# Side-chain choices for a nanobody against a thioesterase

Target thioesterase: MDDLERVEVTDIRVPYRDIDMTGRLHNAAYLAYAETALSHFWRYRPPLEDEPHFQATKIEIRFHEPLRLDDRARMTVTIDKIGGKSIGFNVLIEKDKTLCAEIEVIWAACASETGEPVRLPEDIRDWLYGYLK

Starting nanobody, numbered sequentially along the chain: QVQLVESGGGLVQAGGSLRLSCAASGRTSGIYVTGWFRQAPGKERDIVAAIIIFRDETYYADSVKGRFTISRDNAKNTVYLQMNSLKPEDTAVYYCNAGISLDKLLSEYSSWGQGTQVTVSS

All structures and binding effects described here are predicted by computation, and none is measured in a laboratory.

## Candidate 1

Q: What do I100D and S101Y, both in CDR3, do to the starting nanobody?

A: Predicted affinity decreases sharply. In the starting design, which remains the baseline, Ile100 rests against target His64 and Leu99 and shares a backbone hydrogen bond with Leu99, while binder Ser101 touches target Thr98. The candidate has no reliable bound model. A charge beside leucine or a bulky ring replacing serine could each be responsible.

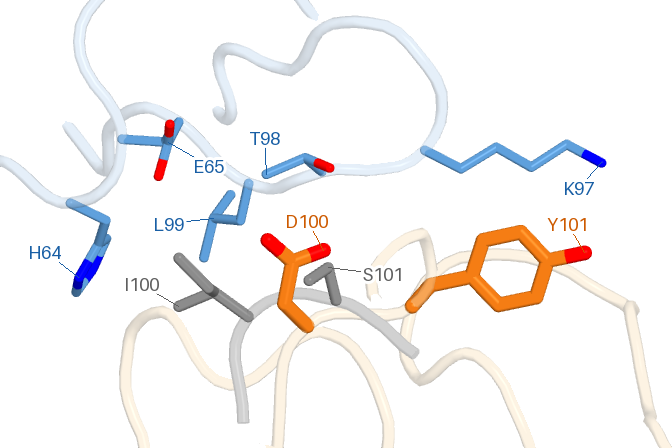
I100D and S101Y overlaid on the baseline pose, with old side chains gray, new ones orange, and target His64, Thr98 and Leu99 among the blue residues. Dashes in these pictures mark polar contacts in a single prediction; a bond that most other predictions lack is treated as absent in the text.

## Candidate 2

Q: How does R27Y in CDR1 fare with F54W and R55V in CDR2?

A: There is a large decrease in predicted affinity. Baseline Phe54 lies against target Leu92 and Lys133, and binder Arg55 forms a salt bridge with target Glu94. Valine cannot keep that bridge, which may outweigh any relief from removing binder Arg27's charge near target Arg62. The new contacts are too uncertain to describe.

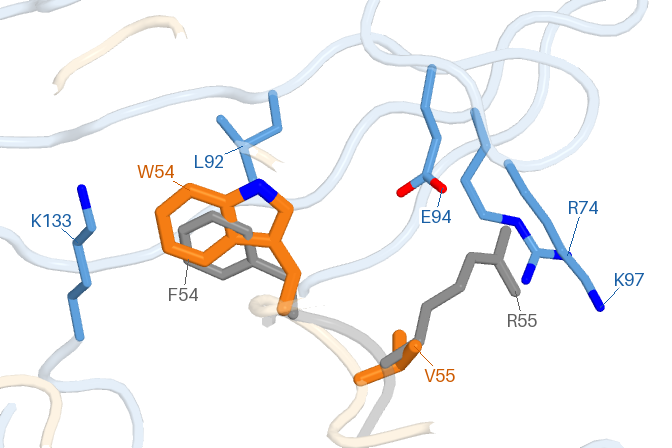
R55V and F54W on the baseline pose, near target Leu92, Glu94 and Lys133.

## Candidate 3

Q: What follows from the CDR1 substitutions R27L and Y32N?

A: Predicted affinity decreases steeply. Baseline Tyr32 hydrogen-bonds to target Glu94 and nestles against it and target Lys97, Thr98 and Leu99. Asparagine can form hydrogen bonds but is probably too short to span this patch. Leu27 removes a binder charge near target Arg62, though no dependable pose shows the effect.

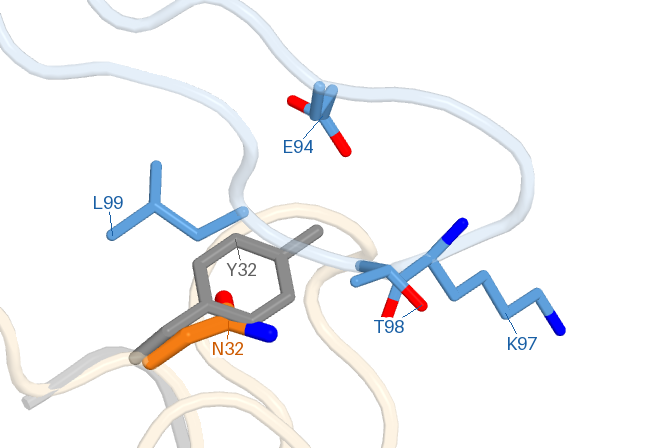
Y32N on the baseline pose, with target Glu94, Lys97, Thr98 and Leu99.

## Candidate 4

Q: What happens with Y32R and F54I?

A: The pair greatly decreases predicted affinity. Arginine could in principle pair with target Glu94, but it lacks the broad ring of binder Tyr32. Isoleucine replaces another ring, beside target Leu92, with a branched side chain. Poorer shape matching is plausible, although the candidate cannot be placed with confidence.

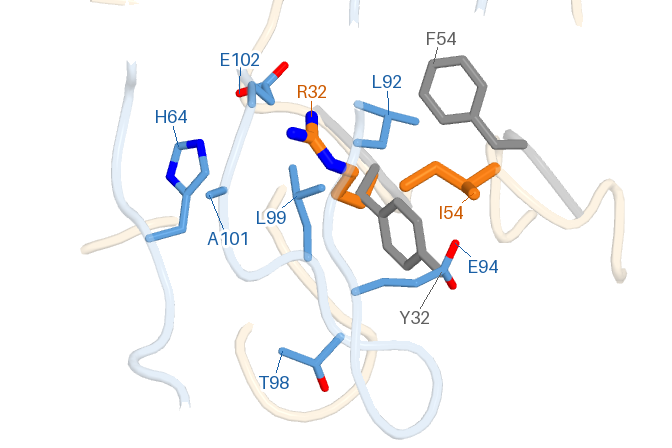
Y32R and F54I on the baseline pose, near target Leu92, Glu94 and Leu99.

## Candidate 5

Q: How does Y32G perform alongside S101V and K104L in CDR3?

A: Predicted affinity decreases by a wide margin. Glycine removes the entire side chain of binder Tyr32, and valine replaces a hydroxyl-bearing residue beside target Thr98. Baseline Lys104 only grazes target Glu65. With no trustworthy complex to inspect, the missing ring is a likely but unproven cause.

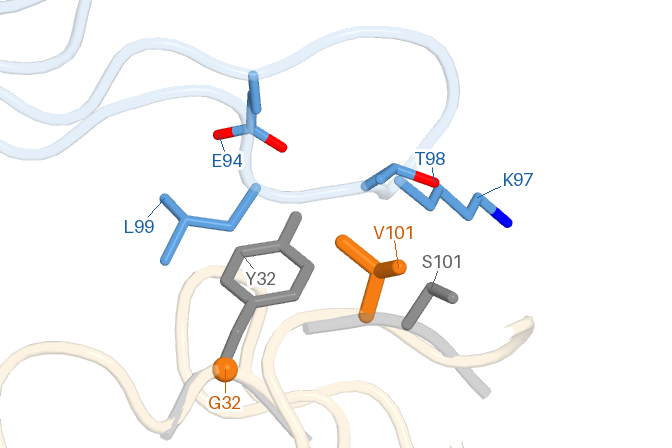
Y32G and S101V on the baseline pose, beside target Glu94 and Thr98.

## Candidate 6

Q: What is the effect of adding aromatic rings through G30F and K104Y?

A: A large decrease in predicted affinity results. In the baseline's CDR1, Gly30 hydrogen-bonds through its backbone to target Glu102. A phenyl ring may obstruct that close approach, whereas binder Lys104 has little contact to lose. Where the new rings sit is unresolved.

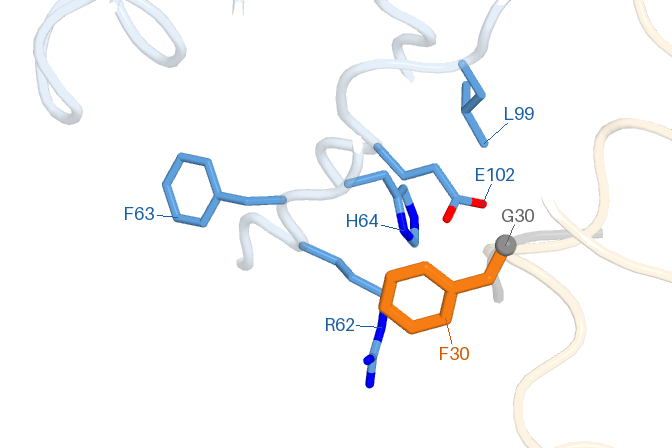
G30F on the baseline pose, with target Arg62, His64 and Glu102.

## Candidate 7

Q: How do Y32P and R55M compare with the baseline?

A: They decrease predicted affinity severely. Both original binder side chains engage target Glu94, one by hydrogen bond and one by salt bridge. Neither proline nor methionine can take over, so the carboxylate presumably loses both partners. No convincing bound arrangement emerges.

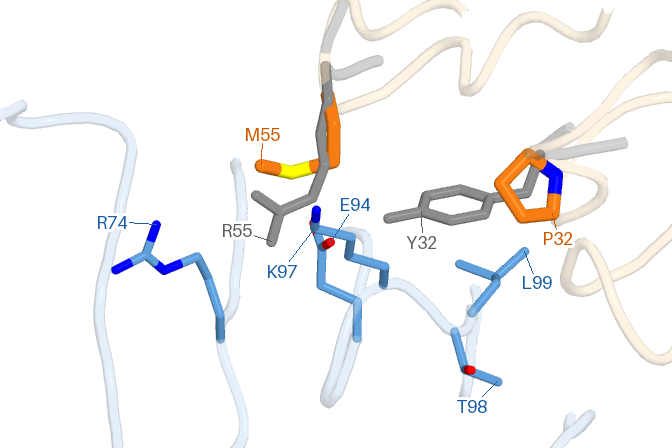
Y32P and R55M on the baseline pose, near target Arg74, Glu94 and Lys97.

## Candidate 8

Q: What comes of the hydrophobic substitutions Y32V and I100M?

A: Predicted affinity decreases strongly. Valine lacks the reach and hydroxyl that binder Tyr32 offers target Glu94. Methionine is more flexible than binder Ile100 and might fit target His64 and Leu99 less snugly. The pose is uncertain, but hydrophobicity alone seems insufficient for this pair of positions.

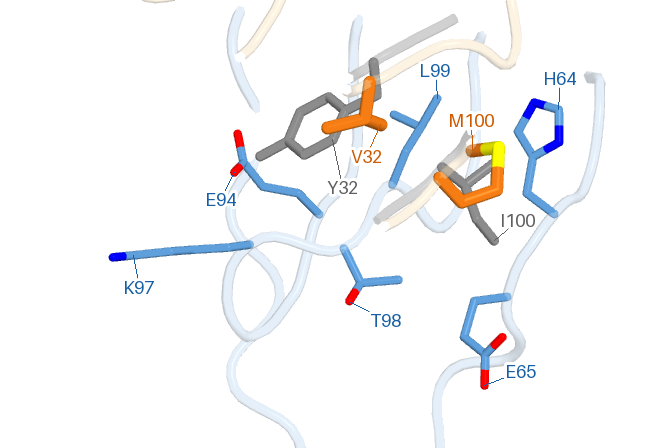
I100M and Y32V on the baseline pose, with target His64, Glu94 and Leu99.

## Candidate 9

Q: What do T34M, F54L and S110G, one in each CDR, do together?

A: Predicted affinity increases, and this candidate becomes the baseline. Binder Leu54 keeps the contact with target Leu92 and trades target Lys133 for Thr76, so leucine may suit this strand surface. Binder positions 34 and 110 make no consistent target contact before or after.

Elsewhere, binder Arg55 no longer sits near the like-charged target Arg74, which may help, although binder Ser29 and Glu57 lose packing against target Arg62 and Lys97, respectively. No single substitution can take the credit.

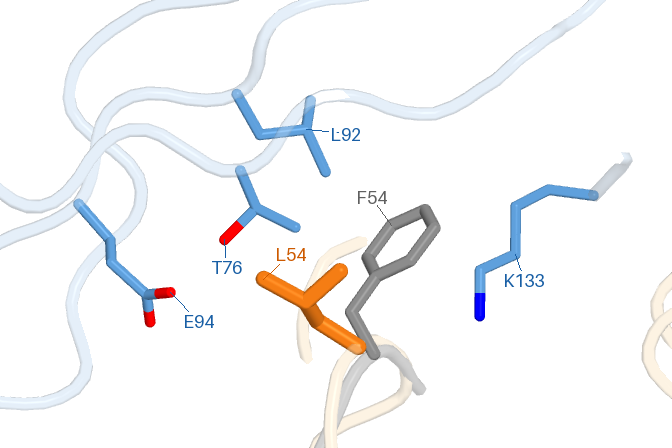
F54L with target Thr76, Leu92, Glu94 and Lys133.

## Candidate 10

Q: What changes with I31V in CDR1 and E108G in CDR3?

A: The pair increases predicted affinity and is carried into the baseline. Neither binder position touches the target steadily with its old or new residue, so the contacts do not explain the gain. An effect on loop shape is possible.

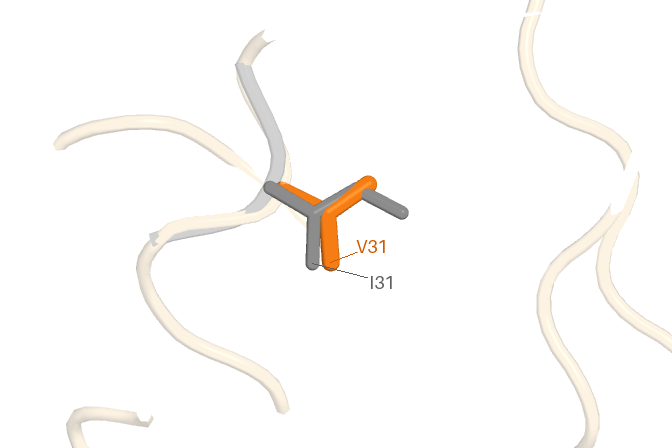
I31V, with no target residue close enough to be drawn.

## Candidate 11

Q: How does the baseline respond to G30H with the CDR3 substitution L102W?

A: Predicted affinity decreases. Binder His30 leans on target His64, but the hydrogen bonds from binder positions 29 and 30 to target Glu102 disappear. Binder Trp102 keeps leucine's packing and backbone hydrogen bond with target Lys97, and binder Ile100 gains packing against target Leu99. The added contacts apparently fail to repay the lost bonds.

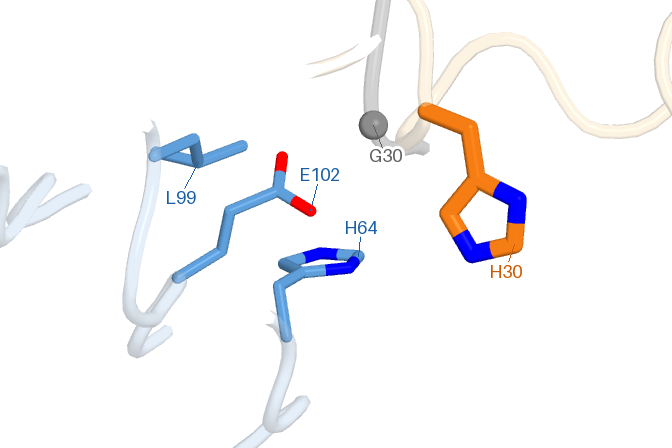
G30H with target His64, Leu99 and Glu102.

## Candidate 12

Q: What results from R27H and S29V in CDR1 plus Y59R in CDR2?

A: The decrease in predicted affinity is large. Baseline Ser29 hydrogen-bonds to target Arg62 and Glu102, and valine has no hydroxyl to offer them. Binder Tyr59 hydrogen-bonds to target Lys97, which arginine might repel. Either could matter, but there is no reliable structure to check.

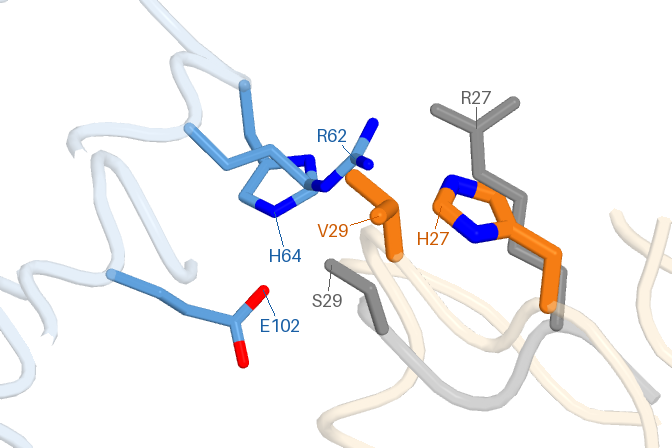
S29V and R27H on the baseline pose, near target Arg62, His64 and Glu102.

## Candidate 13

Q: What happens when CDR1 takes R27A, S29T and G30P?

A: Predicted affinity decreases sharply. Binder Thr29 merely brushes target His64, losing serine's hydrogen bonds to target Arg62 and Glu102. Binder Pro30 touches that glutamate without bonding to it, consistent with proline's missing backbone NH. Binder Ala27 removes the like charge near target Arg62, but the polar network appears to matter more.

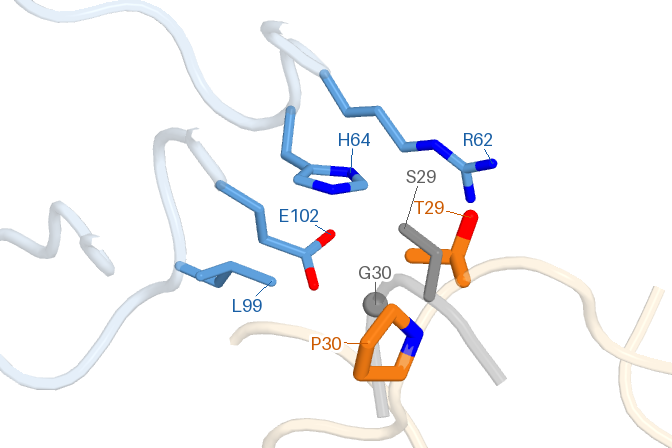
G30P and S29T with target Arg62, His64 and Glu102.

## Candidate 14

Q: How does the combination of R27Y, L54R and R55Q fare?

A: It brings a steep decrease in predicted affinity. Arginine puts a charge where binder Leu54 meets target Thr76 and Leu92, and neutral glutamine cannot reproduce binder Arg55's salt bridge to target Glu94. Shifting the charge by one position may not preserve that pairing, though the uncertain pose and accompanying R27Y leave the cause open.

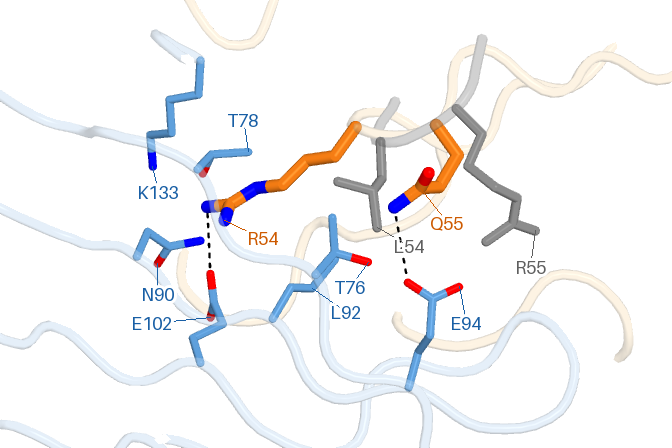
L54R and R55Q with target Thr76, Leu92 and Glu94.

## Candidate 15

Q: What do G30L and R55K do?

A: Predicted affinity decreases greatly. Lysine retains binder Arg55's charge but lacks the forked guanidinium group that suits a carboxylate such as target Glu94. Leucine may also crowd the binder backbone's approach to target Glu102. No credible pose is available to separate these explanations.

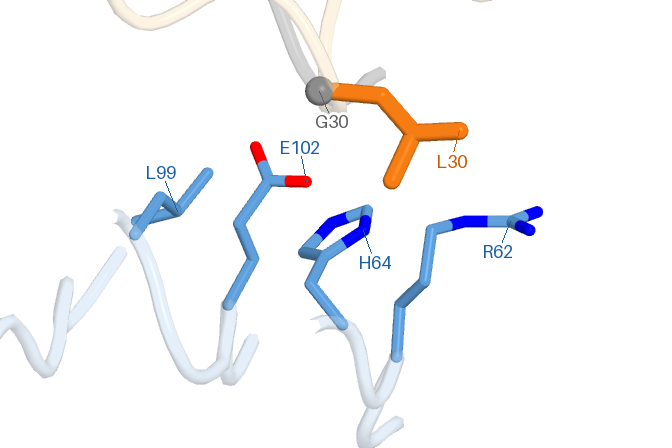
G30L on the baseline pose, beside target Arg62, His64 and Glu102.

## Candidate 16

Q: What is the outcome of L54A, R55Y and I100N?

A: Together they decrease predicted affinity. Binder Ala54 only skims target Leu92 and Lys133, and binder Tyr55 replaces the salt bridge to target Glu94 with a hydrogen bond and packing. Binder Asn100 keeps the backbone bond to target Leu99 but exchanges contact with target His64 for a hydrogen bond to Glu65. The new bonds seem not to offset the lost packing and charge pairing.

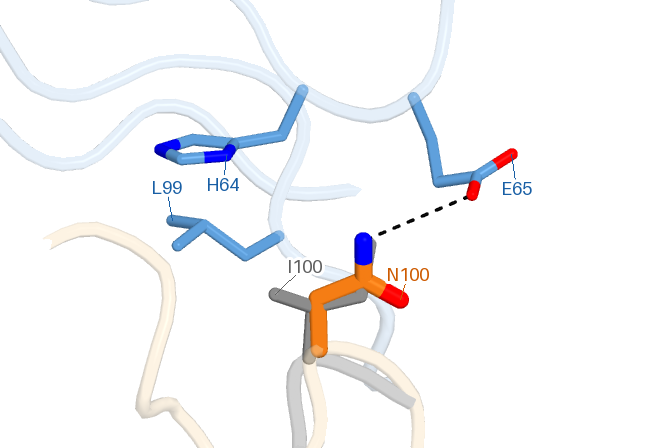
I100N with target His64, Glu65 and Leu99.

## Candidate 17

Q: How does L102W perform when paired with D56G in CDR2?

A: Predicted affinity increases, and both substitutions join the baseline. Like leucine, binder Trp102 lies against target Lys97 and bonds to its backbone. Binder position 56 has no stable target contact either way, and binder Lys104 loses a salt bridge to target Glu65, so the contacts leave the gain unexplained. The result does suggest that G30H is the liability in candidate 11.

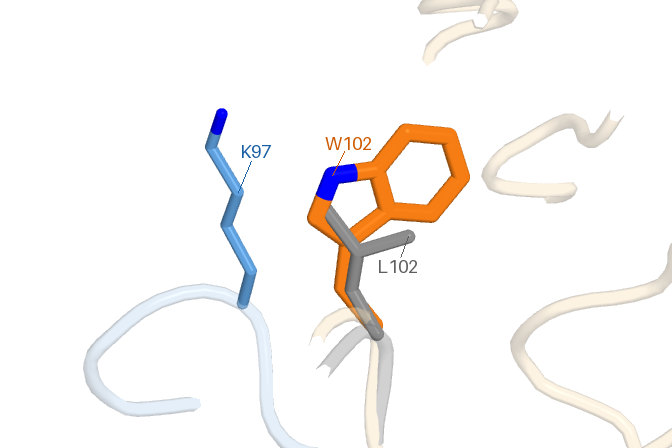
L102W with target Lys97.

## Candidate 18

Q: What follows from G30N, Y32Q and L54F?

A: Predicted affinity decreases heavily. Asparagine adds bulk where binder Gly30 approaches target Glu102, glutamine removes the ring lying against target Glu94 and Lys97 through Leu99, and phenylalanine restores the starting residue near target Thr76. The binding geometry is unresolved, but because the starting design accommodates Phe54, the CDR1 substitutions are the likelier cause.

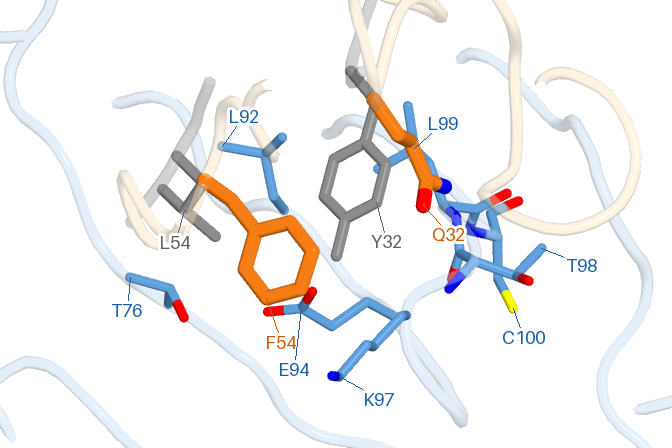
Y32Q and L54F on the baseline pose, near target Thr76, Leu92 and Glu94.

## The best design and what the target favors

Candidate 17 is the best overall, carrying I31V, T34M, F54L, D56G, L102W, E108G and S110G. Its predicted affinity shows a large increase over the start, and its interface is modelled with moderate confidence.

Final nanobody: QVQLVESGGGLVQAGGSLRLSCAASGRTSGVYVMGWFRQAPGKERDIVAAIIILRGETYYADSVKGRFTISRDNAKNTVYLQMNSLKPEDTAVYYCNAGISWDKLLSGYGSWGQGTQVTVSS

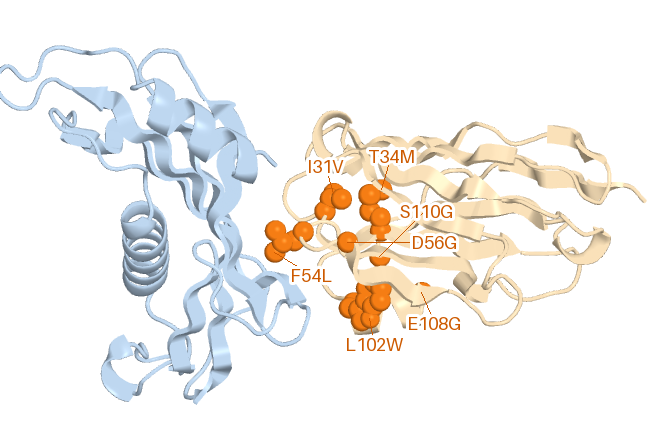
The final complex, with the target pale blue, the binder pale orange and side chains that differ from the start as orange spheres.

The predictions favor keeping the binder's partners for target Glu94: Tyr32, whose ring also covers target Lys97 through Leu99, and positively charged Arg55. They also favor small residues in CDR1, where Ser29 and Gly30 hydrogen-bond to target Glu102.

In CDR3, hydrophobic Ile100 and Trp102 combine packing with backbone bonds to target Leu99 and Lys97, while binder Ser101 hydrogen-bonds to target Thr98. In CDR2, Leu54 supplies a medium-sized nonpolar side chain at target Thr76. Binder Ile52 and acidic Glu57 engage target Lys97, and framework Asn74 touches target Lys133, though alternatives to these three are untested.

Every candidate combines substitutions, so rules for single positions remain inferences. Within that limit, the predictions argue against replacing binder Tyr32 or Arg55, enlarging binder Ser29 or Gly30, or making binder positions 54 and 100 polar. They favor preserving the central hydrogen bonds and salt bridges while varying nearby hydrophobic side chains and loop residues outside the contact surface.